Editing a minibinder against methyltransferase-like protein 5

The target is methyltransferase-like protein 5 from Acidianus, possibly a single domain of it.

Target sequence: MADLGCGTGRFCAAASFLGAYCACIEIDNESITLAKKVFKELGIDADFINADVEYFHSQSKFDTIIENPPFGVKRKGYDLIFLNSALDLSNDVVYSIHKSNEKSEEIIKNIARKKGFSSEVITTNFEIGYYYPWHKNNIHKFLVDIYLFKKIA

Starting binder sequence: NKKEELKKKREELKEENKEILSQIESGKISDEEAIKKASSFFAKYRKLSSEEGKPIHIDLEFIILLIIFGDLLIQ

Predicted complex (target, then binder):
Amino acid sequence: MADLGCGTGRFCAAASFLGAYCACIEIDNESITLAKKVFKELGIDADFINADVEYFHSQSKFDTIIENPPFGVKRKGYDLIFLNSALDLSNDVVYSIHKSNEKSEEIIKNIARKKGFSSEVITTNFEIGYYYPWHKNNIHKFLVDIYLFKKIA
Amino acid sequence: NKKEELKKKREELKEENKEILSQIESGKISDEEAIKKASSFFAKYRKLSSEEGKPIHIDLEFIILLIIFGDLLIQ
């Protein structure tokens, strides 16, 4: 499986407990350096790839992709760039986390449909501050939509 | 009968997920306690999925706990 824009590798670390082998794709080398150190301490084996998700290409596709682009980082449509990359790189499932928005939901589902994926979505009643209760910087709160995209045969 | 037992176990996991999230939200458990609870939960979830004959695809309702677990592990 792969985590696109994995940061310090949080999803890969959790997925390892489920028995998955994970590739962590991240543009920030400092994040990768920290992730490698933590994974060594935890005894977790994973691949770390320093790359820009927008331009990342792989000869082999992944059966599972997880992505959670940072909210409010880079600009307009950056979350959709990550989504398009995830759908292109997956041969089965994509989990994608977005800020809850009715207009965005329609756009996101349509992108997935055009790429041959069905969509399931849940809207959480957790606000971003609750989602990361241990981070003091979570001063803005909003609901998230969690998508499961499954490739249609 | 075995099929019904597995359905009951899955419902128990759904309730456990809600309880763990509630405890984290309230701030009444430490990060270390949260790590232990989430680790135990996903070990049970992995075992149940294997007994059901399912590949490990994460149920959407458990994604929030998985994210929190990953954050706690990295911290």
């Amino acid at each position: 499986m792969a985590d696109l824009g994995c940061g310090t590798g949080r999803f890969c670390a959790a997925a390892s407990f489920l028995g998955a082998y994970c590739a962590c794709i991240e543009i920030d080398n400092e994040s990768i350096t920290l992730a490698k150190k933590v994974f060594k301490e935890l005894g977790i084996d994973a691949d770390f790839i320093n790359a820009d998700v927008e331009y990342f290409h792989s000869q082999s596709k992944f059966d599972t992709i997880i992505e959670n682009p940072p909210f409010g980082v880079k600009r307009k449509g950056y979350d959709l760039i990550f989504l398009n990359s995830a759908l292109d790189l997956s041969n089965d499932v994509v989990y994608s986390i977005h800020k809850s928005n009715e207009k965005s939901e329609e756009i996101i589902k349509n992108i997935a449909r055009k790429k041959g994926f069905s969509s399931e979505v849940i809207t959480t009643n957790f606000e971003i501050g609750y989602y990361y209760p241990w981070h003091k910087n979570n001063i803005h709160k909003f609901l998230v939509d969690i998508y499961l995209f499954k490739k249609i045969a | 009968n075995k099929k019904e037992e597995l359905k009951k176990k899955r419902e128990e996991l759904k309730e456990e997920n809600k309880e763990i999230l509630s405890q984290i939200e309230s701030g009444k458990i430490s990060d270390e306690e949260a790590i232990k609870k989430a680790s135990s939960f996903f070990a049970k979830y992995r075992k149940l999925s294997s007994e059901e004959g399912k590949p490990i695809h994460i149920d959407l309702e458990f994604i929030i706990l998985l994210i929190i677990f990953g954050d706690l592990l990295i911290q």

Every structure and binding effect described here is predicted by computation rather than measured.

What does I74M do in the binder's C-terminal loop? The variant scores level with the parent sequence, which stays in place. Isoleucine rests against target T8, G9, R10, A13 and F39. Methionine gives up G9 but reaches A35 and V38, suggesting that this largely nonpolar patch accepts either hydrophobic shape.

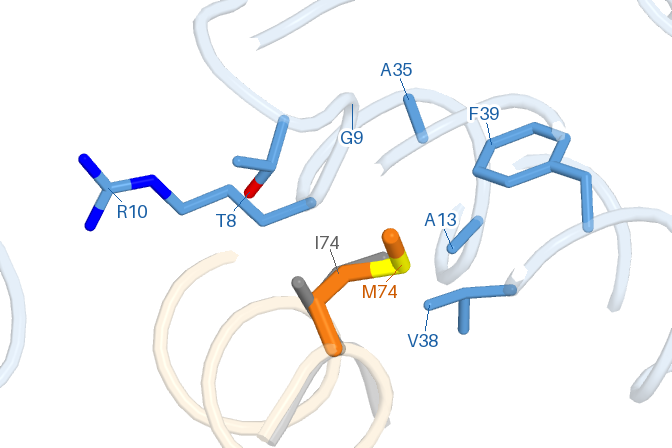
I74M beside target T8, R10, A13, V38 and F39, with the old side chain gray, the new one orange and target residues blue. These views use one predicted model apiece and draw its polar contacts as dashes; only those that persist from model to model count as bonds in the text.

How does G70F, in the binder's third helix, fare? It is expected to hurt badly and is dropped. Glycine only grazes target R10 and A14, and with phenylalanine the complex has no reliable predicted arrangement. The helix probably lies too close to the target here to admit a ring.

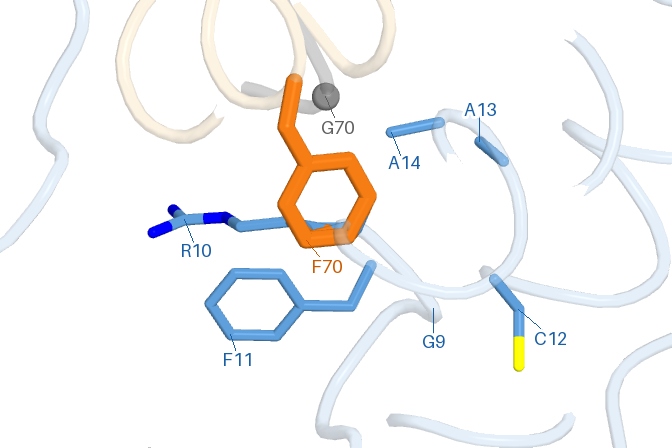
G70F with target R10, F11, A13 and A14.

What follows from S39K+I64K, in the second and third helices? This variant scores above the parent sequence and replaces it. Serine 39 hardly reaches target F17, whereas lysine lies against it. At position 64, lysine gives up isoleucine's contacts with target Y131 and I146, keeps T124 and F126, and hydrogen bonds to T124 and the N125 backbone. Lysine's carbon chain can pack while its tip meets polar groups, which may suit both sites, but the gain cannot be divided between them.

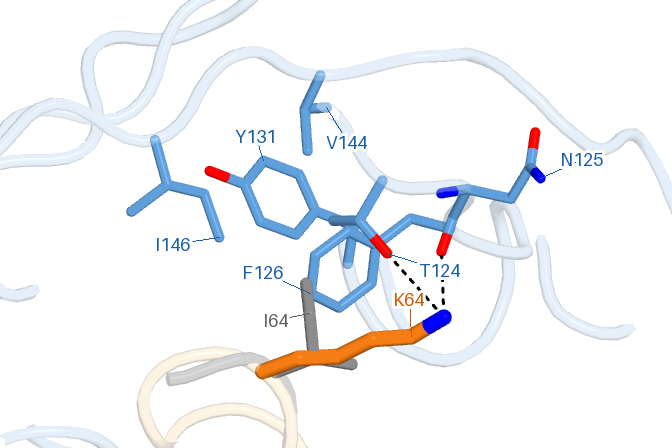
I64K with target T124, N125, F126, Y131 and I146.

What is the effect of F69Y in the third helix? It is inferior by the score and is set aside. Both rings sit against target A14 and F17, but binder K39 loses target F17 and binder I58 stops packing against target Y95. The added hydroxyl finds no evident partner and may be awkward on this nonpolar surface.

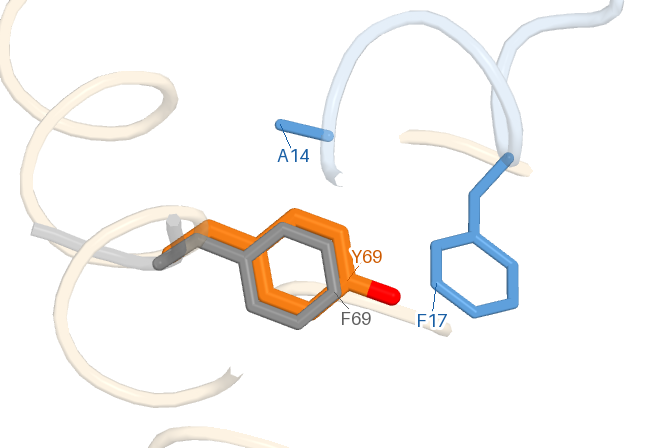
F69Y with target A14 and F17.

How does I58L compare, in the loop before the third helix? The score is essentially unchanged, so the parent sequence stays. Leucine keeps the contact with target L18 and the backbone hydrogen bond to Y95, though it no longer packs against Y95. Binder R46 picks up target G19. The exact branching of this side chain seems to matter little.

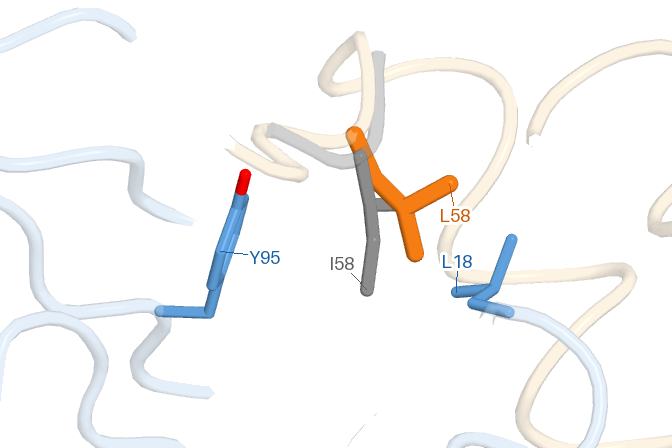
I58L with target L18 and Y95.

What happens with K64A+L66N, both in the third helix? The variant scores far below the parent sequence and is discarded. Alanine still touches target F126 but cannot make lysine's hydrogen bonds to T124 and N125. Asparagine barely reaches target A14, where leucine sat snugly, and brings a polar amide near L18. Lost hydrogen bonds and lost hydrophobic packing could each contribute.

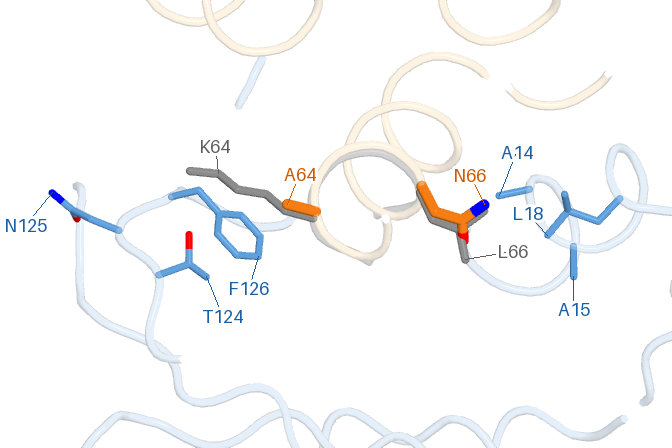
K64A+L66N with target A14, L18, T124, N125 and F126.

Where does F42A+I58W, in the second helix and the following loop, leave the design? It scores about even and is not adopted. Alanine 42 retains target L18 and adds F17. Tryptophan 58 trades target L18 for M1 while keeping both its packing and its backbone hydrogen bond with Y95. Binder F62 now touches target L18, so neighbors may be compensating for the shift in bulk.

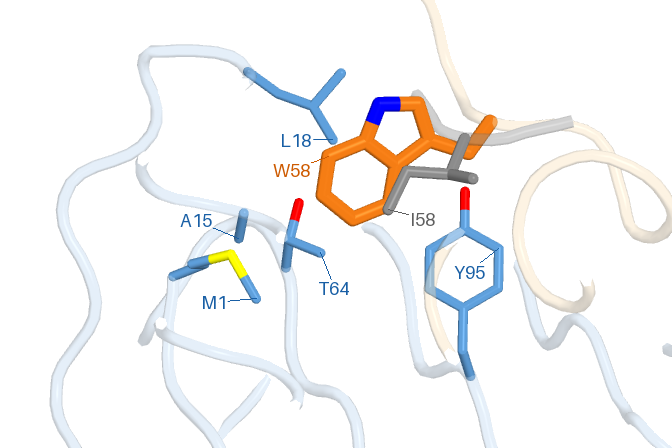
I58W with target M1, L18 and Y95.

What comes of I58L+D71Q, in that loop and the third helix? The pair is expected to help and is carried forward. Leucine 58 behaves as before. Aspartate 71 forms a salt bridge with target R10, while glutamine instead rests on Y130 and hydrogen bonds to its backbone. Binder I74 also gains a backbone hydrogen bond to target R10. Since I58L alone makes no difference on the same parent sequence, D71Q is the likely source of the gain, despite giving up a salt bridge.

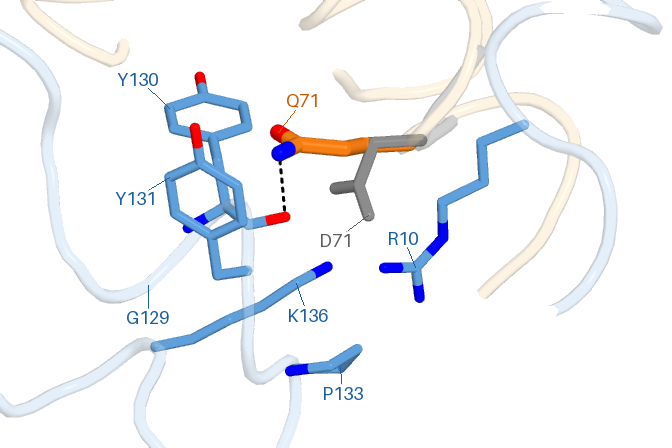
D71Q with target R10, Y130 and Y131.

How does I74K fare in the C-terminal loop? It is far inferior by the score and is rejected. Isoleucine's packing against target T8, R10, A13, V38 and F39 disappears, along with its backbone hydrogen bond, and lysine's positive charge ends up near that of R10. Because the similarly long methionine is tolerated, charge is a likelier cause than length.

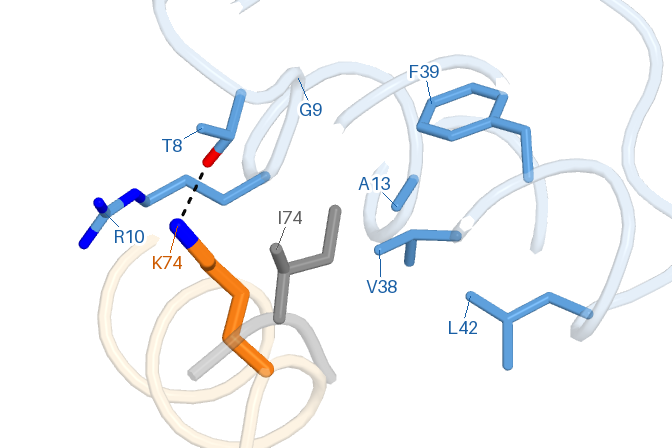
I74K with target T8, R10, A13, V38 and F39.

What does I68G do to the third helix's hold on the target? It is expected neither to help nor to hurt, and the parent sequence remains. Isoleucine leans on target Y130, while glycine only brushes Y131. Binder Q71 also stops packing on target Y130, and binder K64 loses its hydrogen bond to the target N125 backbone. These contacts appear individually dispensable.

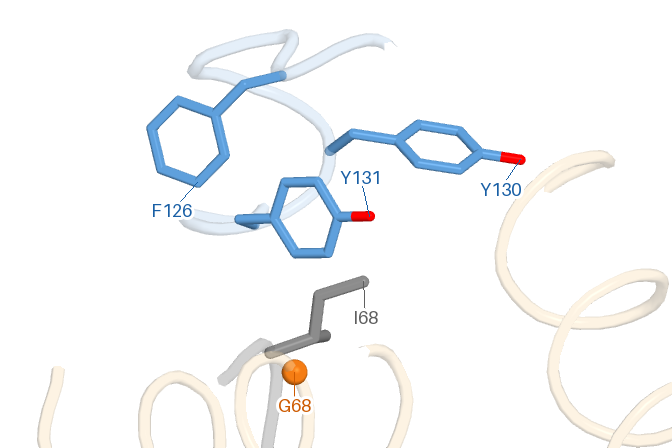
I68G with target F126, Y130 and Y131.

What is the result of R46L+L60P, in the second and third helices? The variant scores below the parent sequence and goes no further. Leucine 46 keeps target L18 but loses arginine's contact with G19. Leucine 60 spreads across target E120, V121, I122, I146 and L148, whereas proline reaches only I122 and L148. Poorer coverage of these strands is a plausible cause, and proline also constrains the backbone, but R46L may share the cost.

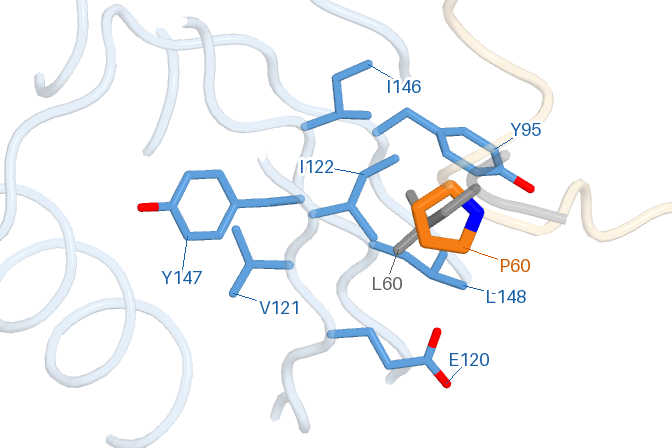
L60P with target E120, V121, I122, I146 and L148.

How does Q71E+Q75I, at the binder's C-terminal end, compare? It is expected to hurt and is not kept. Glutamate 71 lies against target R10 and Y131, without glutamine's hydrogen bond to the Y130 backbone. Position 75 goes from grazing target R10, P133 and K136 to making no lasting contact. Together with the aspartate result, this suggests that a neutral amide suits position 71 more than an acid, although Q75I is not tested separately.

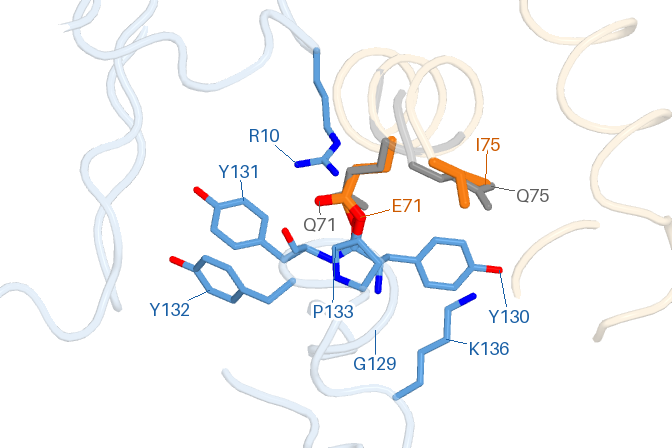
Q71E+Q75I with target R10, Y130, Y131, P133 and K136.

What about I68T+L73F, both in the third helix? This variant scores far below the parent sequence, which is retained. Threonine 68 loses target Y130 and scarcely meets F126. Phenylalanine 73 keeps target A13 but leaves A14 and F17 for L42. Since even glycine is tolerated at position 68, suspicion falls mainly on the ring at 73, which may not fit where leucine does.

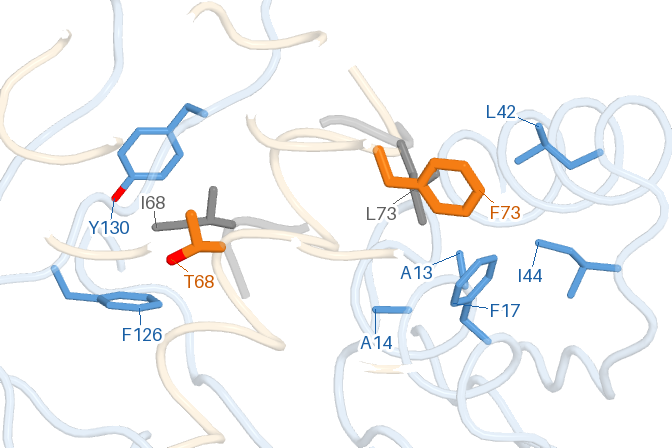
I68T+L73F with target A13, A14, F17, L42, F126 and Y130.

What is the effect of I63M in the third helix? It is superior by the score and becomes the parent sequence. Both side chains pack against target Y95 and I146. Elsewhere, binder Q71 gains target R10 and binder L58 loses target L18. The contacts offer no clear explanation, though unbranched, flexible methionine may settle more easily against these strands.

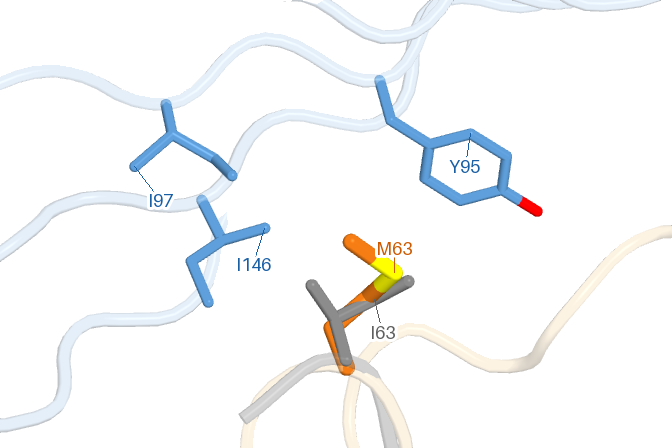
I63M with target Y95, I97 and I146.

How does S49I, in the second helix, fare? It scores above the parent sequence and is kept. Neither serine nor isoleucine touches the target consistently. However, binder I56 gains target G19, and binder M63 and L66 both gain target F11. The effect is presumably indirect, perhaps through firmer packing within the binder that adjusts how it sits.

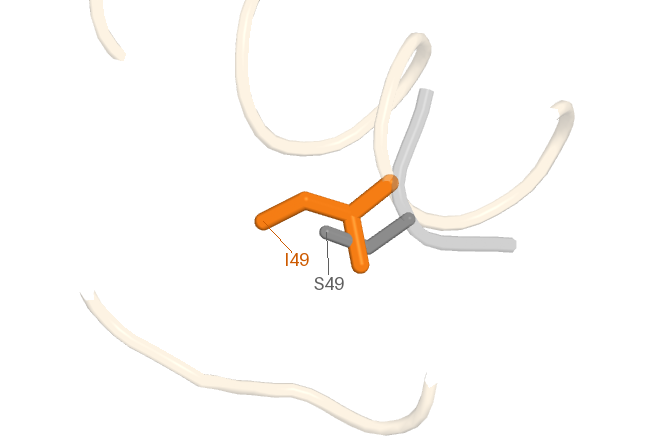
S49I, with no target residue close enough to be drawn.

What follows from L66W+L73M in the third helix? The variant is inferior by the score and is dropped. Tryptophan keeps target F11 and A14 and adds target A15 and I66, while methionine retains leucine's contacts with target A13, A14 and F17. Yet binder M63 loses target F11, and binder I74 loses its backbone hydrogen bond to target R10. The large ring may displace its neighbors, though either edit could be responsible.

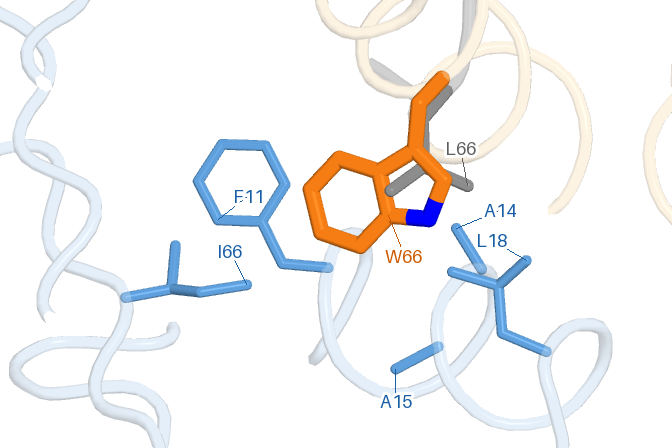
L66W with target F11, A14, A15 and I66.

What does L60Y do near the start of the third helix? It scores on a par with the parent sequence and does not replace it. Tyrosine keeps target Y95, I122 and L148, loses E120, V121 and I146, and adds a backbone hydrogen bond to Y95. The site seems able to hold a large ring, with new interactions perhaps offsetting those lost.

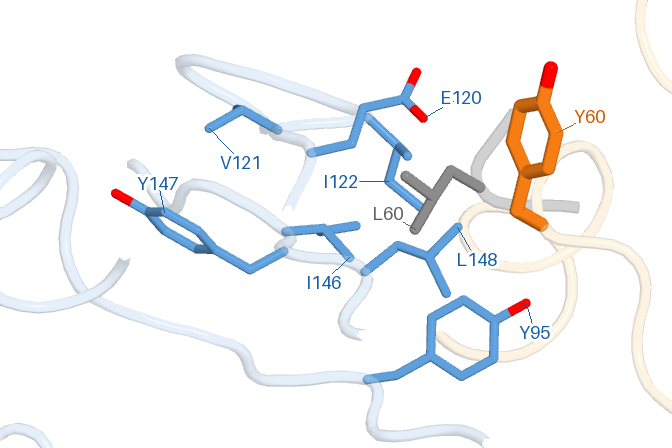
L60Y with target Y95, E120, I122, I146 and L148.

How does K39N compare in the second helix? It is expected to hurt, so lysine stays. Both residues touch target F17, so the contacts alone do not explain the drop. Lysine's longer carbon chain or positive charge may suit the aromatic ring more than a short amide does, and asparagine is also less favorable in helices.

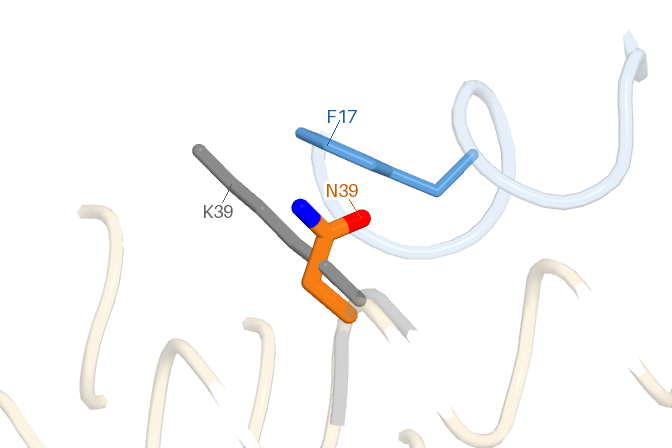
K39N with target F17.

What comes of E25K in the first helix? The score is about the same, and the edit is not taken up. Glutamate barely reaches target Y131. Lysine lies against target E127 and forms a salt bridge with it, but also approaches the positive K141, so attraction and repulsion may cancel.

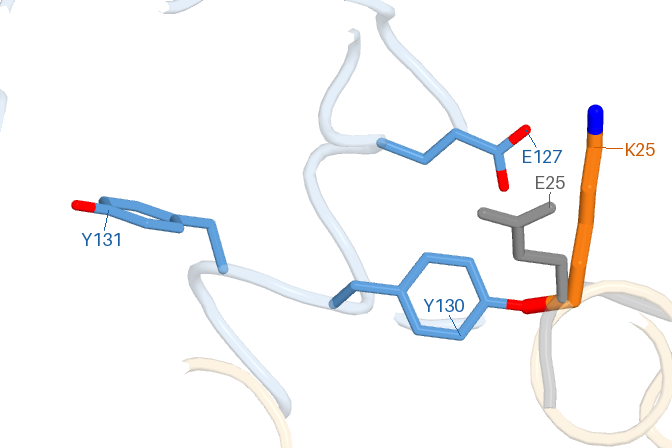
E25K with target E127, Y130 and Y131.

The best design overall carries S39K+S49I+I58L+I63M+K64 in place of the starting residues, that lysine coming from I64K, together with D71Q. It scores far above the starting binder, and its interface is predicted with confidence.

Final binder sequence: NKKEELKKKREELKEENKEILSQIESGKISDEEAIKKAKSFFAKYRKLISEEGKPIHLDLEFMKLLIIFGQLLIQ

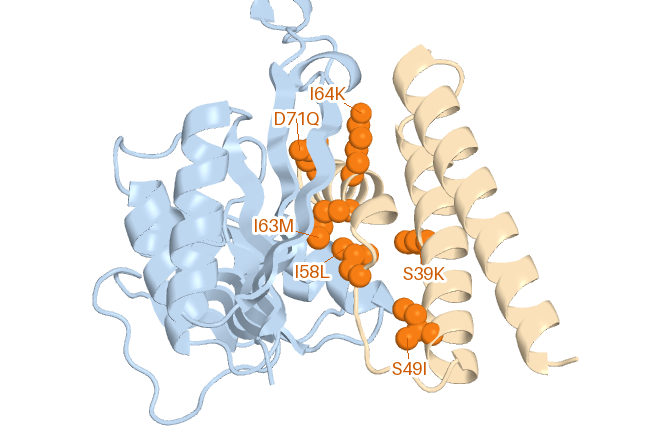
The final complex, with the target pale blue, the binder pale orange and side chains that differ from the start shown as orange spheres.

The predictions favor a binder whose third helix and tail carry a mostly hydrophobic interface. Binder L66, F69, L73 and I74 cover the target helix bearing F11, A13, A14 and F17, with I74 also reaching V38 and F39. Position 74 takes isoleucine or methionine, and glycine at 70 appears to allow the close approach. Against the target strands, the favored residues are leucine or tyrosine at 60, methionine at 63, and lysine at 64, which can both pack and hydrogen bond around target T124 and N125. Position 58 varies in size while keeping its backbone hydrogen bond to target Y95. Lysine at 39, neutral glutamine at 71 and isoleucine at 49, away from the interface, complete the pattern.

The predictions argue against a ring at 70, a positive charge at 74, a hydroxyl on the ring at 69 and asparagine at 39. Less certainly, because these come from paired edits, they discourage proline at 60, alanine at 64, glutamate at 71, and replacing the leucines at 66 and 73 with polar or bulkier residues.